# Tuning a nanobody against a Nocardia DUF3168 protein

The target was a DUF3168 domain-containing protein from Nocardia, possibly just one domain of it. The site consisted of an alanine-rich helix face, a short stretch of strand and the neighboring loops.

Target sequence: MPELVEFPAVETVVVAYLTARLAARGDPARIATAVPDPRPSRLVRVTAAGGGNDRLVLAARMVIVECWDTREPAAVELAELAHAILLAAARDPAEPRFRAVTTVGAPVNHEDPDTRCPRYQFTVSVDLRGTLFQPGPTAPEAPL

Starting nanobody: EVQLVESGGGLVQAGGSLRLSCVASGITFGDNPLAWYRQPPGNERDWVATIVDGVTIYADSVKGRFTVSRDNAKNTLYLQMNSLEPEDTATYYCWDNNYQIWGQGTLVTVSS

Modelled complex:
């Protein structure tokens, strides 16, 4: 029977990495997978947008990253920073799960239609390393 | 009142182990991104580890020696510190990204 490969949830890995690296730079941005209510003024939202597992232990995952702030220059600076952090992730020994990160769409203005607050969005493709599923549990011995 | 309270710090010999706890009150950790930081004497606060759900990431200096975990039923974040070195001497702080709040810190002193 062929071995099964599991891949980590890409949203969770990206949120963890961005949280660690933005915090290391003293950036107070809140990093989330859903827009909190109330929305923080400086926010990075990470959304998985699909992908495939057409390599043995590597999976390509599309990730949409949205960056808000109160002023447009701050929102674009956050988007450019988050984008740069993710592009560097494949070279970061602290995060071995990223094999490669490739830009699919560079940061662009994508104003939030509900609030008209400044929002920049970019898209990356992330090649994640998978791990083998643990073998299924041995069936319990039936009492005889 | 919303607060994070760290505990478990103390004096330990090099090579020893400690387990730090951070208990939240007034909020629920849930799936919030959580982190540990440390501030060595006379230095800036450095990032140690982050946990988001079951996904963890560690600073290079602690990788393989420290383990971050969370127990949502107890609303508690943990840091298991093994193979402690004198360079690990610092005040350790818990941080919640969603609420943007820090704990008061717990001092860890590693003697040679």
């Amino acid at each position: 029977m062929p071995e099964l490969v599991e891949f980590p949830a890409v949203e969770t890995v990206v949120v963890a990495y961005l949280t660690a690296r933005l915090a290391a730079r003293g950036d107070p941005a809140r990093i989330a997978t859903a827009v909190p209510d109330p929305r923080p003024s400086r926010l990075v939202r990470v959304t998985a947008a699909g992908g495939g597992n057409d390599r043995l232990v590597l999976a390509a995952r599309m990730v949409i990253v949205e960056c808000w702030d109160t002023r447009e220059p701050a929102a674009v600076e956050l988007a450019e920073l988050a984008h740069a952090i993710l592009l560097a992730a494949a070279r970061d020994p602290a995060e071995p799960r990223f094999r490669a990160v490739t830009t699919v769409g560079a940061p662009v203005n994508h104003e939030d239609p509900d609030t008209r607050c400044p929002r920049y969005q970019f898209t990356v493709s992330v090649d994640l390393r998978g791990t083998l599923f643990q073998p299924g549990p041995t069936a319990p011995e039936a009492p005889l | 009142e919303v607060q994070l309270v760290e505990s478990g710090g103390g004096l330990v010999q090099a090579g020893g182990s400690l387990r730090l706890s951070c208990v939240a009150s007034g909020i629920t950790f849930g799936d919030n991104p959580l982190a540990w930081y440390r501030q060595p004497p006379g230095n800036e606060r450095d990032w140690v580890a982050t946990i988001v759900d079951g996904v963890t990431i560690y600073a290079d200096s602690v990788k393989g020696r420290f383990t971050v975990s969370r127990d949502n039923a107890k609303n508690t974040l943990y840091l298991q510190m093994n193979s402690l070195e004198p360079e690990d001497t610092a005040t350790y702080y818990c941080w919640d990204n969603n609420y943007q709040i820090w704990g008061q810190g717990t001092l860890v002193t590693v003697s040679s």

All structures and binding outcomes here were computed, and none were measured. Numbering runs sequentially along each chain rather than following an antibody scheme, and every change was made in the nanobody.

## Trial 1: D53E + Y58D

Both changes were in CDR2, where D53 only grazed target T12 and Y58 only grazed target A94. The variant was predicted to bind more tightly and became the working design.

E53 packed against target T12, plausibly thanks to its extra methylene, while D58 stayed at the margin. Elsewhere, nanobody Y37 gained a hydrogen bond to the backbone of target A23, W47 reached target A24 and T50 reached target A20, though I57 lost target E95. Neither change could be credited alone.

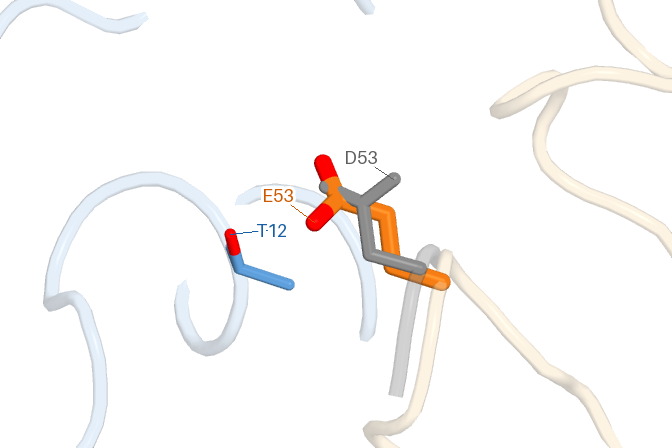
D53E beside target T12, with the old side chain in gray, the new one in orange and target residues in blue. In every panel, a dashed line is a polar contact in that particular model; the text counts only contacts that most of the models share.

## Trial 2: P33T + E53T

P33 in CDR1 rested on target T19, and E53 on target T12. With threonine at both positions, predicted binding was far weaker, and the pair was dropped.

No reliable complex emerged, so there were no new contacts to inspect. Removing proline may have loosened CDR1, or T53 may have been too short to reach the helix.

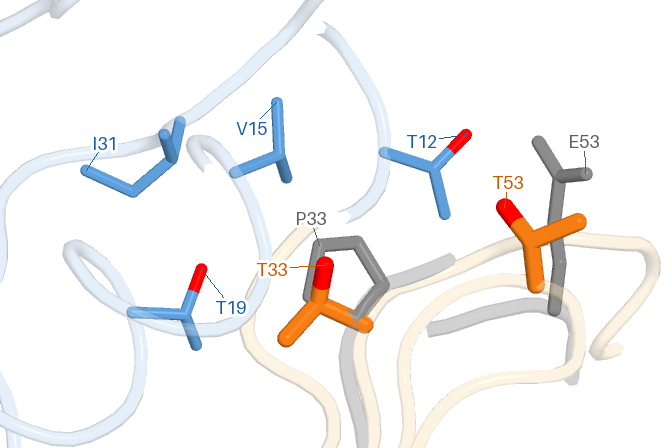
P33T + E53T with target T12, V15, T19 and I31.

## Trial 3: T56S + I57M

In CDR2, the backbone of T56 hydrogen-bonded to target R97, while I57 lay against target A16, Y17 and A20. This variant was predicted to bind much more weakly and was not kept.

Its placement was uncertain. Serine could have made the same backbone bond, which casts some suspicion on the long, flexible methionine, although losing the threonine's branch could also have altered the loop.

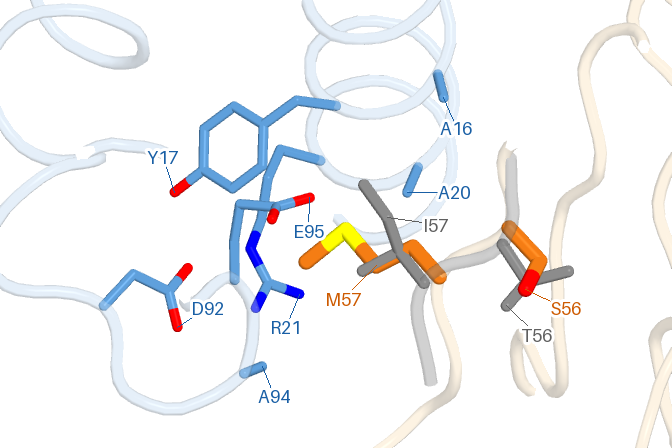
T56S + I57M near target A16, Y17, A20, A94 and E95.

## Trial 4: V52L + I57L

V52 in CDR2 sat on target T12, V15 and A16, next to the patch covered by I57. The double leucine variant was predicted to bind far more weakly, so the working design stood.

The modelling found no convincing pose. Both changes preserved hydrophobicity, suggesting a problem of shape, perhaps too little room for an extra carbon at position 52.

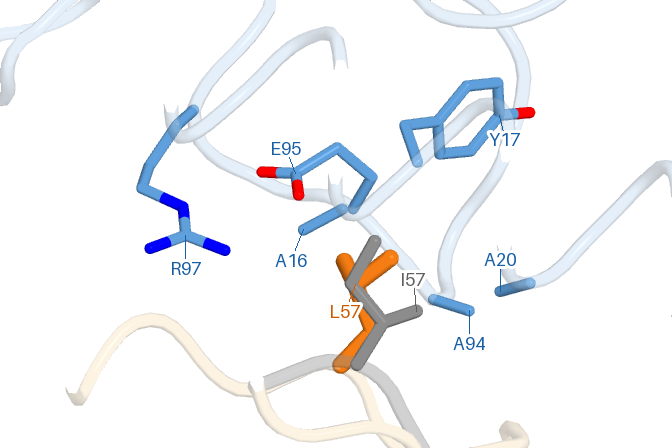
I57L among target A16, Y17, A20, A94, E95 and R97.

## Trial 5: N97S

Nanobody N97 in CDR3 packed against target T19 and R30 and hydrogen-bonded to the backbone of target A29 and I31. Serine was set aside after predicted binding became much weaker.

The complex could not be modelled with confidence. An amide can both donate and accept hydrogen bonds along an exposed backbone, and serine's short hydroxyl probably could not span the same partners.

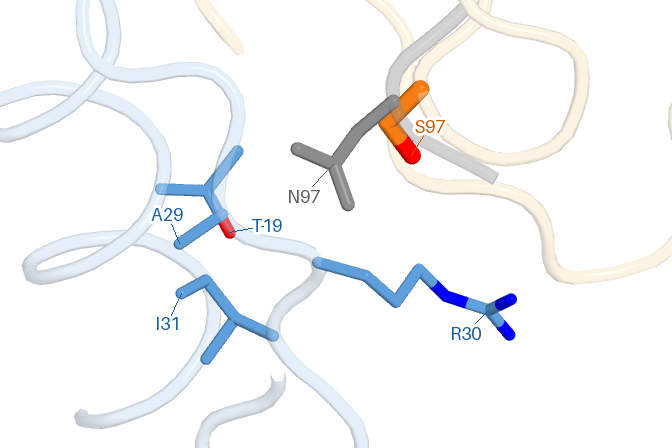
N97S beside target T19, A29, R30 and I31.

## Trial 6: T50M

T50 in CDR2 faced the helix at target T19 and A20. The methionine variant was predicted to bind far more weakly and was discarded.

It had no dependable pose. The helix lay close to this position, so a long side chain may have held the two surfaces apart.

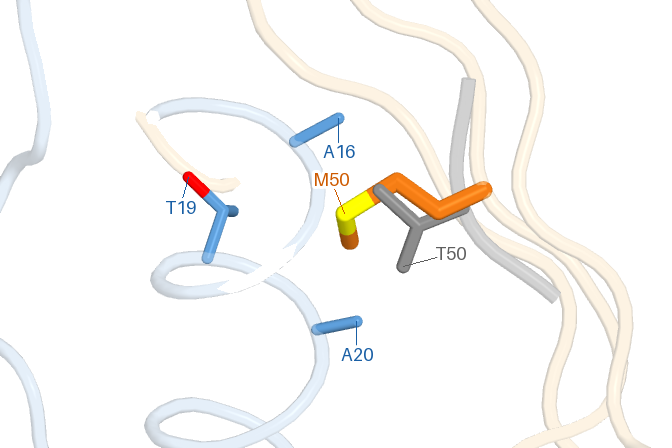
T50M facing target A16, T19 and A20.

## Trial 7: T50S

The same threonine, still against target T19 and A20, was shortened to serine. Predicted binding was again much weaker, and T50 stayed.

No trustworthy arrangement was found. Serine kept the hydroxyl but lacked the methyl group, suggesting that threonine's branched, space-filling shape was what mattered.

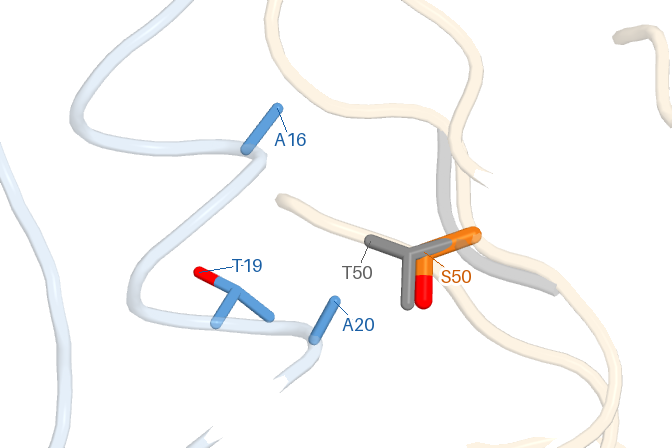
T50S with target A16, T19 and A20.

## Trial 8: V55I

V55 in CDR2 touched target T12, V13 and A16. With isoleucine there, the nanobody was predicted to bind more weakly, so valine was retained.

I55 kept all those partners and added target R97. The contacts did not explain the loss, a reminder that touching more residues need not mean a better fit.

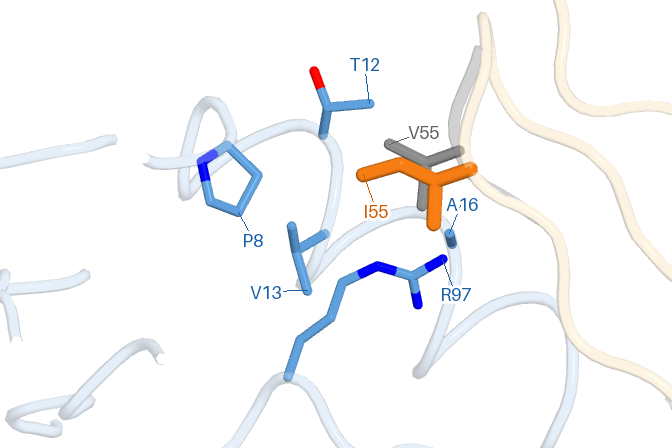
V55I near target P8, T12, V13, A16 and R97.

## Trial 9: N97Q + N98S

Nanobody N97 bonded to the backbone of target A29 and I31, while its CDR3 neighbor N98 bonded to target R30 through both backbone and side chain. The variant was predicted to bind about as tightly as before and was not adopted.

Q97 kept the bond to target I31, lost the one to A29 and gained one to T19. S98 retained only the backbone bond to target R30, and T50 slipped off target A20. Unlike serine at position 97, glutamine preserved an amide, which may explain why it was tolerated.

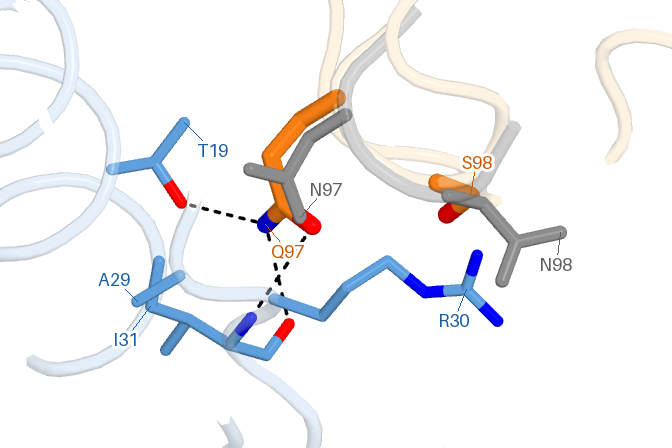
N97Q + N98S against target T19, A29, R30 and I31.

## Trial 10: T50P + V52E

T50 covered target T19 and A20, and V52 covered target T12, V15 and A16. Predicted binding was far weaker with this pair, which went no further.

No credible complex was obtained. Proline could have distorted the nanobody's strand, while glutamate would have pressed a charge against a largely nonpolar patch. Either might have been enough.

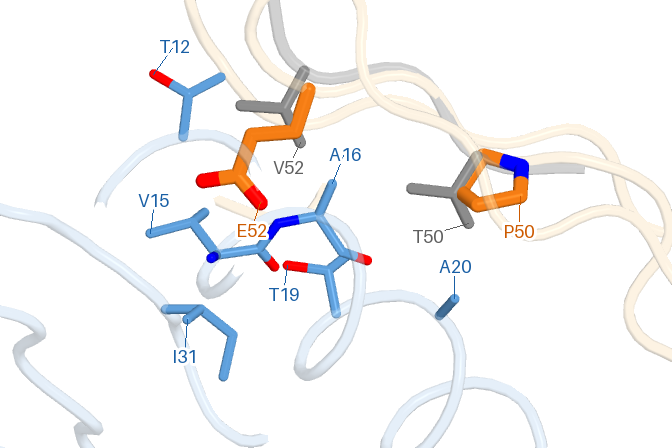
T50P + V52E with target T12, V15, A16, T19 and A20.

## Trial 11: T50V

Valine replaced the threonine resting on target T19 and A20. This variant was predicted to bind more tightly and took over as the working design.

V50 kept both partners and added target A16. That apparently outweighed losing the Y37 bond to target A23, the V55 contact with target A16 and the I57 contact with target A20. Valine has threonine's shape with a methyl in place of the hydroxyl, a good match for alanines. Together with the methionine and serine results, this suggested a snug space for a small, branched residue.

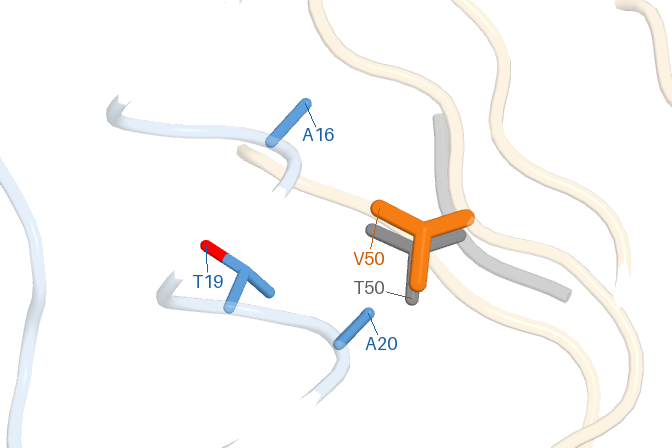
T50V against target A16, T19 and A20.

## Trial 12: V55L + I57L

V55 now touched target T12 and V13, while I57 touched target A16, Y17 and A94. The two leucines were predicted to bind more tightly, and both were carried forward.

L55 added target R97, and L57 exchanged target A94 for E95. Framework residue Y37 gained hydrogen bonds to the backbone of target T19 and A20 and packed against A24. Meanwhile, W47 lost target A24 and E53 lost target T12, so the interface seemed to have resettled.

Isoleucine at 55 had also reached target R97, so that contact alone was an unlikely explanation. Leucine's more distant branch point may have fitted better. Since I57L was tolerated here, V52L became the likelier cause of the loss in trial 4.

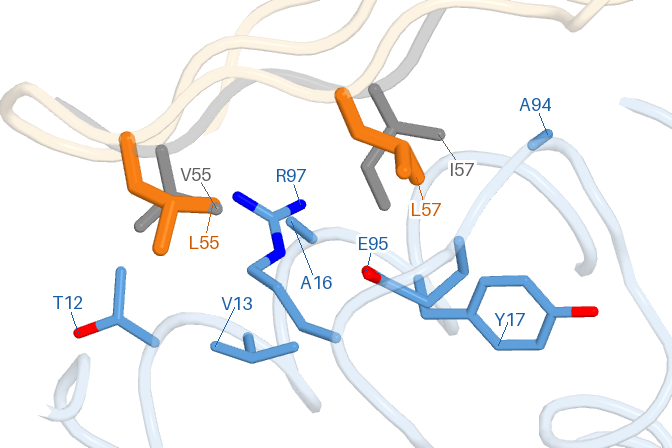
V55L + I57L among target T12, V13, A16, Y17, A94, E95 and R97.

## Trial 13: N97F + Q100M

In CDR3, N97 hydrogen-bonded to the backbone of target I31. Q100 bonded to the backbone of target P28 and A29 and also leaned on P28. The variant was predicted to bind much more weakly and was left behind.

Its binding mode was unresolved. Phenylalanine added bulk and removed the amide, consistent with the earlier results at position 97, though a contribution from methionine could not be excluded.

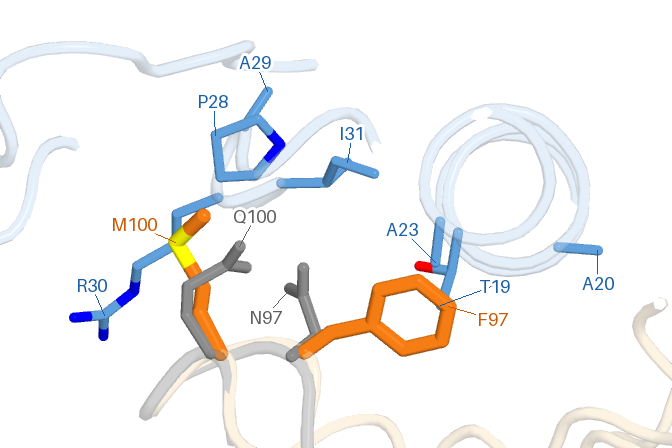
N97F + Q100M near target T19, P28, A29, R30 and I31.

## Trial 14: L57F + D58E

L57 packed against target A16, Y17 and E95, while D58 just brushed target A94. Far weaker binding was predicted, leaving the working design unchanged.

No pose was well supported. D58E was a conservative change at the rim, so the likelier problem was a rigid ring crowding the space between the target's helix and loop.

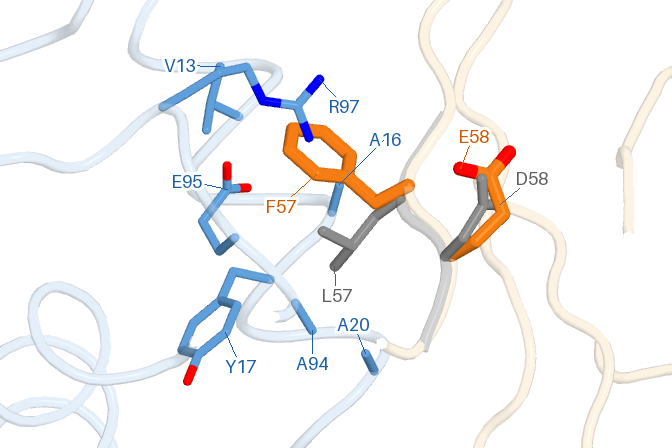
L57F + D58E near target A16, Y17, A20, A94 and E95.

## Trial 15: Y99N + Q100L

Y99 in CDR3 had no consistent target contact, while Q100 bonded to the backbone of target P28 and A29. The pair was predicted to bind more tightly and was kept.

N99 also made no lasting contact. L100 gave up glutamine's bonds and lay against target R30, probably along the nonpolar part of the arginine. Nanobody N97 gained packing against target I31, and W102 reached target A23. N99 could have helped by reshaping the loop, so the credit remained shared. The bonds from Q100 appeared dispensable, further implicating N97F in trial 13.

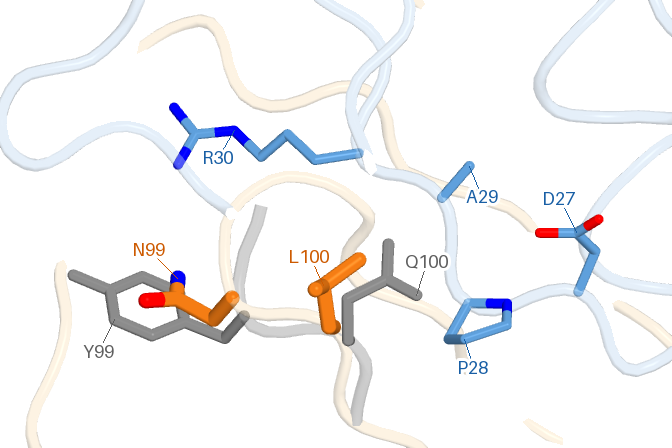
Y99N + Q100L beside target D27, P28, A29 and R30.

## The resulting design

The best design came from trial 15 and carried T50V + D53E + V55L + I57L + Y58D + Y99N + Q100L. Its interface was modelled with confidence, and it was predicted to bind far more tightly than the starting nanobody.

Final sequence: EVQLVESGGGLVQAGGSLRLSCVASGITFGDNPLAWYRQPPGNERDWVAVIVEGLTLDADSVKGRFTVSRDNAKNTLYLQMNSLEPEDTATYYCWDNNNLIWGQGTLVTVSS

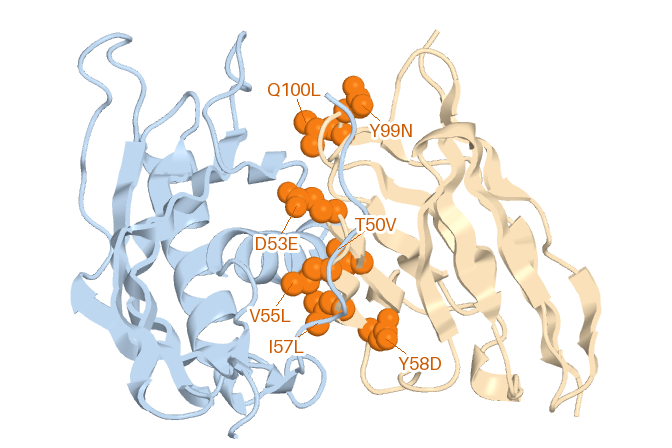
The final complex, with the target in pale blue, the nanobody in pale orange and side chains that differ from the start as orange spheres.

## What this target wants from a binder

The predictions favored closely fitted aliphatic side chains from CDR2 along the target helix from T12 to A20: valine at nanobody positions 50 and 52, and leucine at 55 and 57. At the target's A29 to I31 stretch, they favored an amide at nanobody position 97, with leucine at 100 accommodated beside target R30.

Backbone hydrogen bonds from nanobody T56 to target R97, and from N98 to target R30, persisted. Nanobody Y37, W47, W95 and W102 covered the helix end around target A20 to A24, while D60 and K63 met target P93 and A94, although these supporting residues were never varied.

The clearest changes to avoid were methionine or serine at 50, isoleucine at 55 and serine at 97. Paired changes also argued, less firmly, against a larger or charged residue at 52, methionine or phenylalanine at 57, a ring at 97, and replacing P33.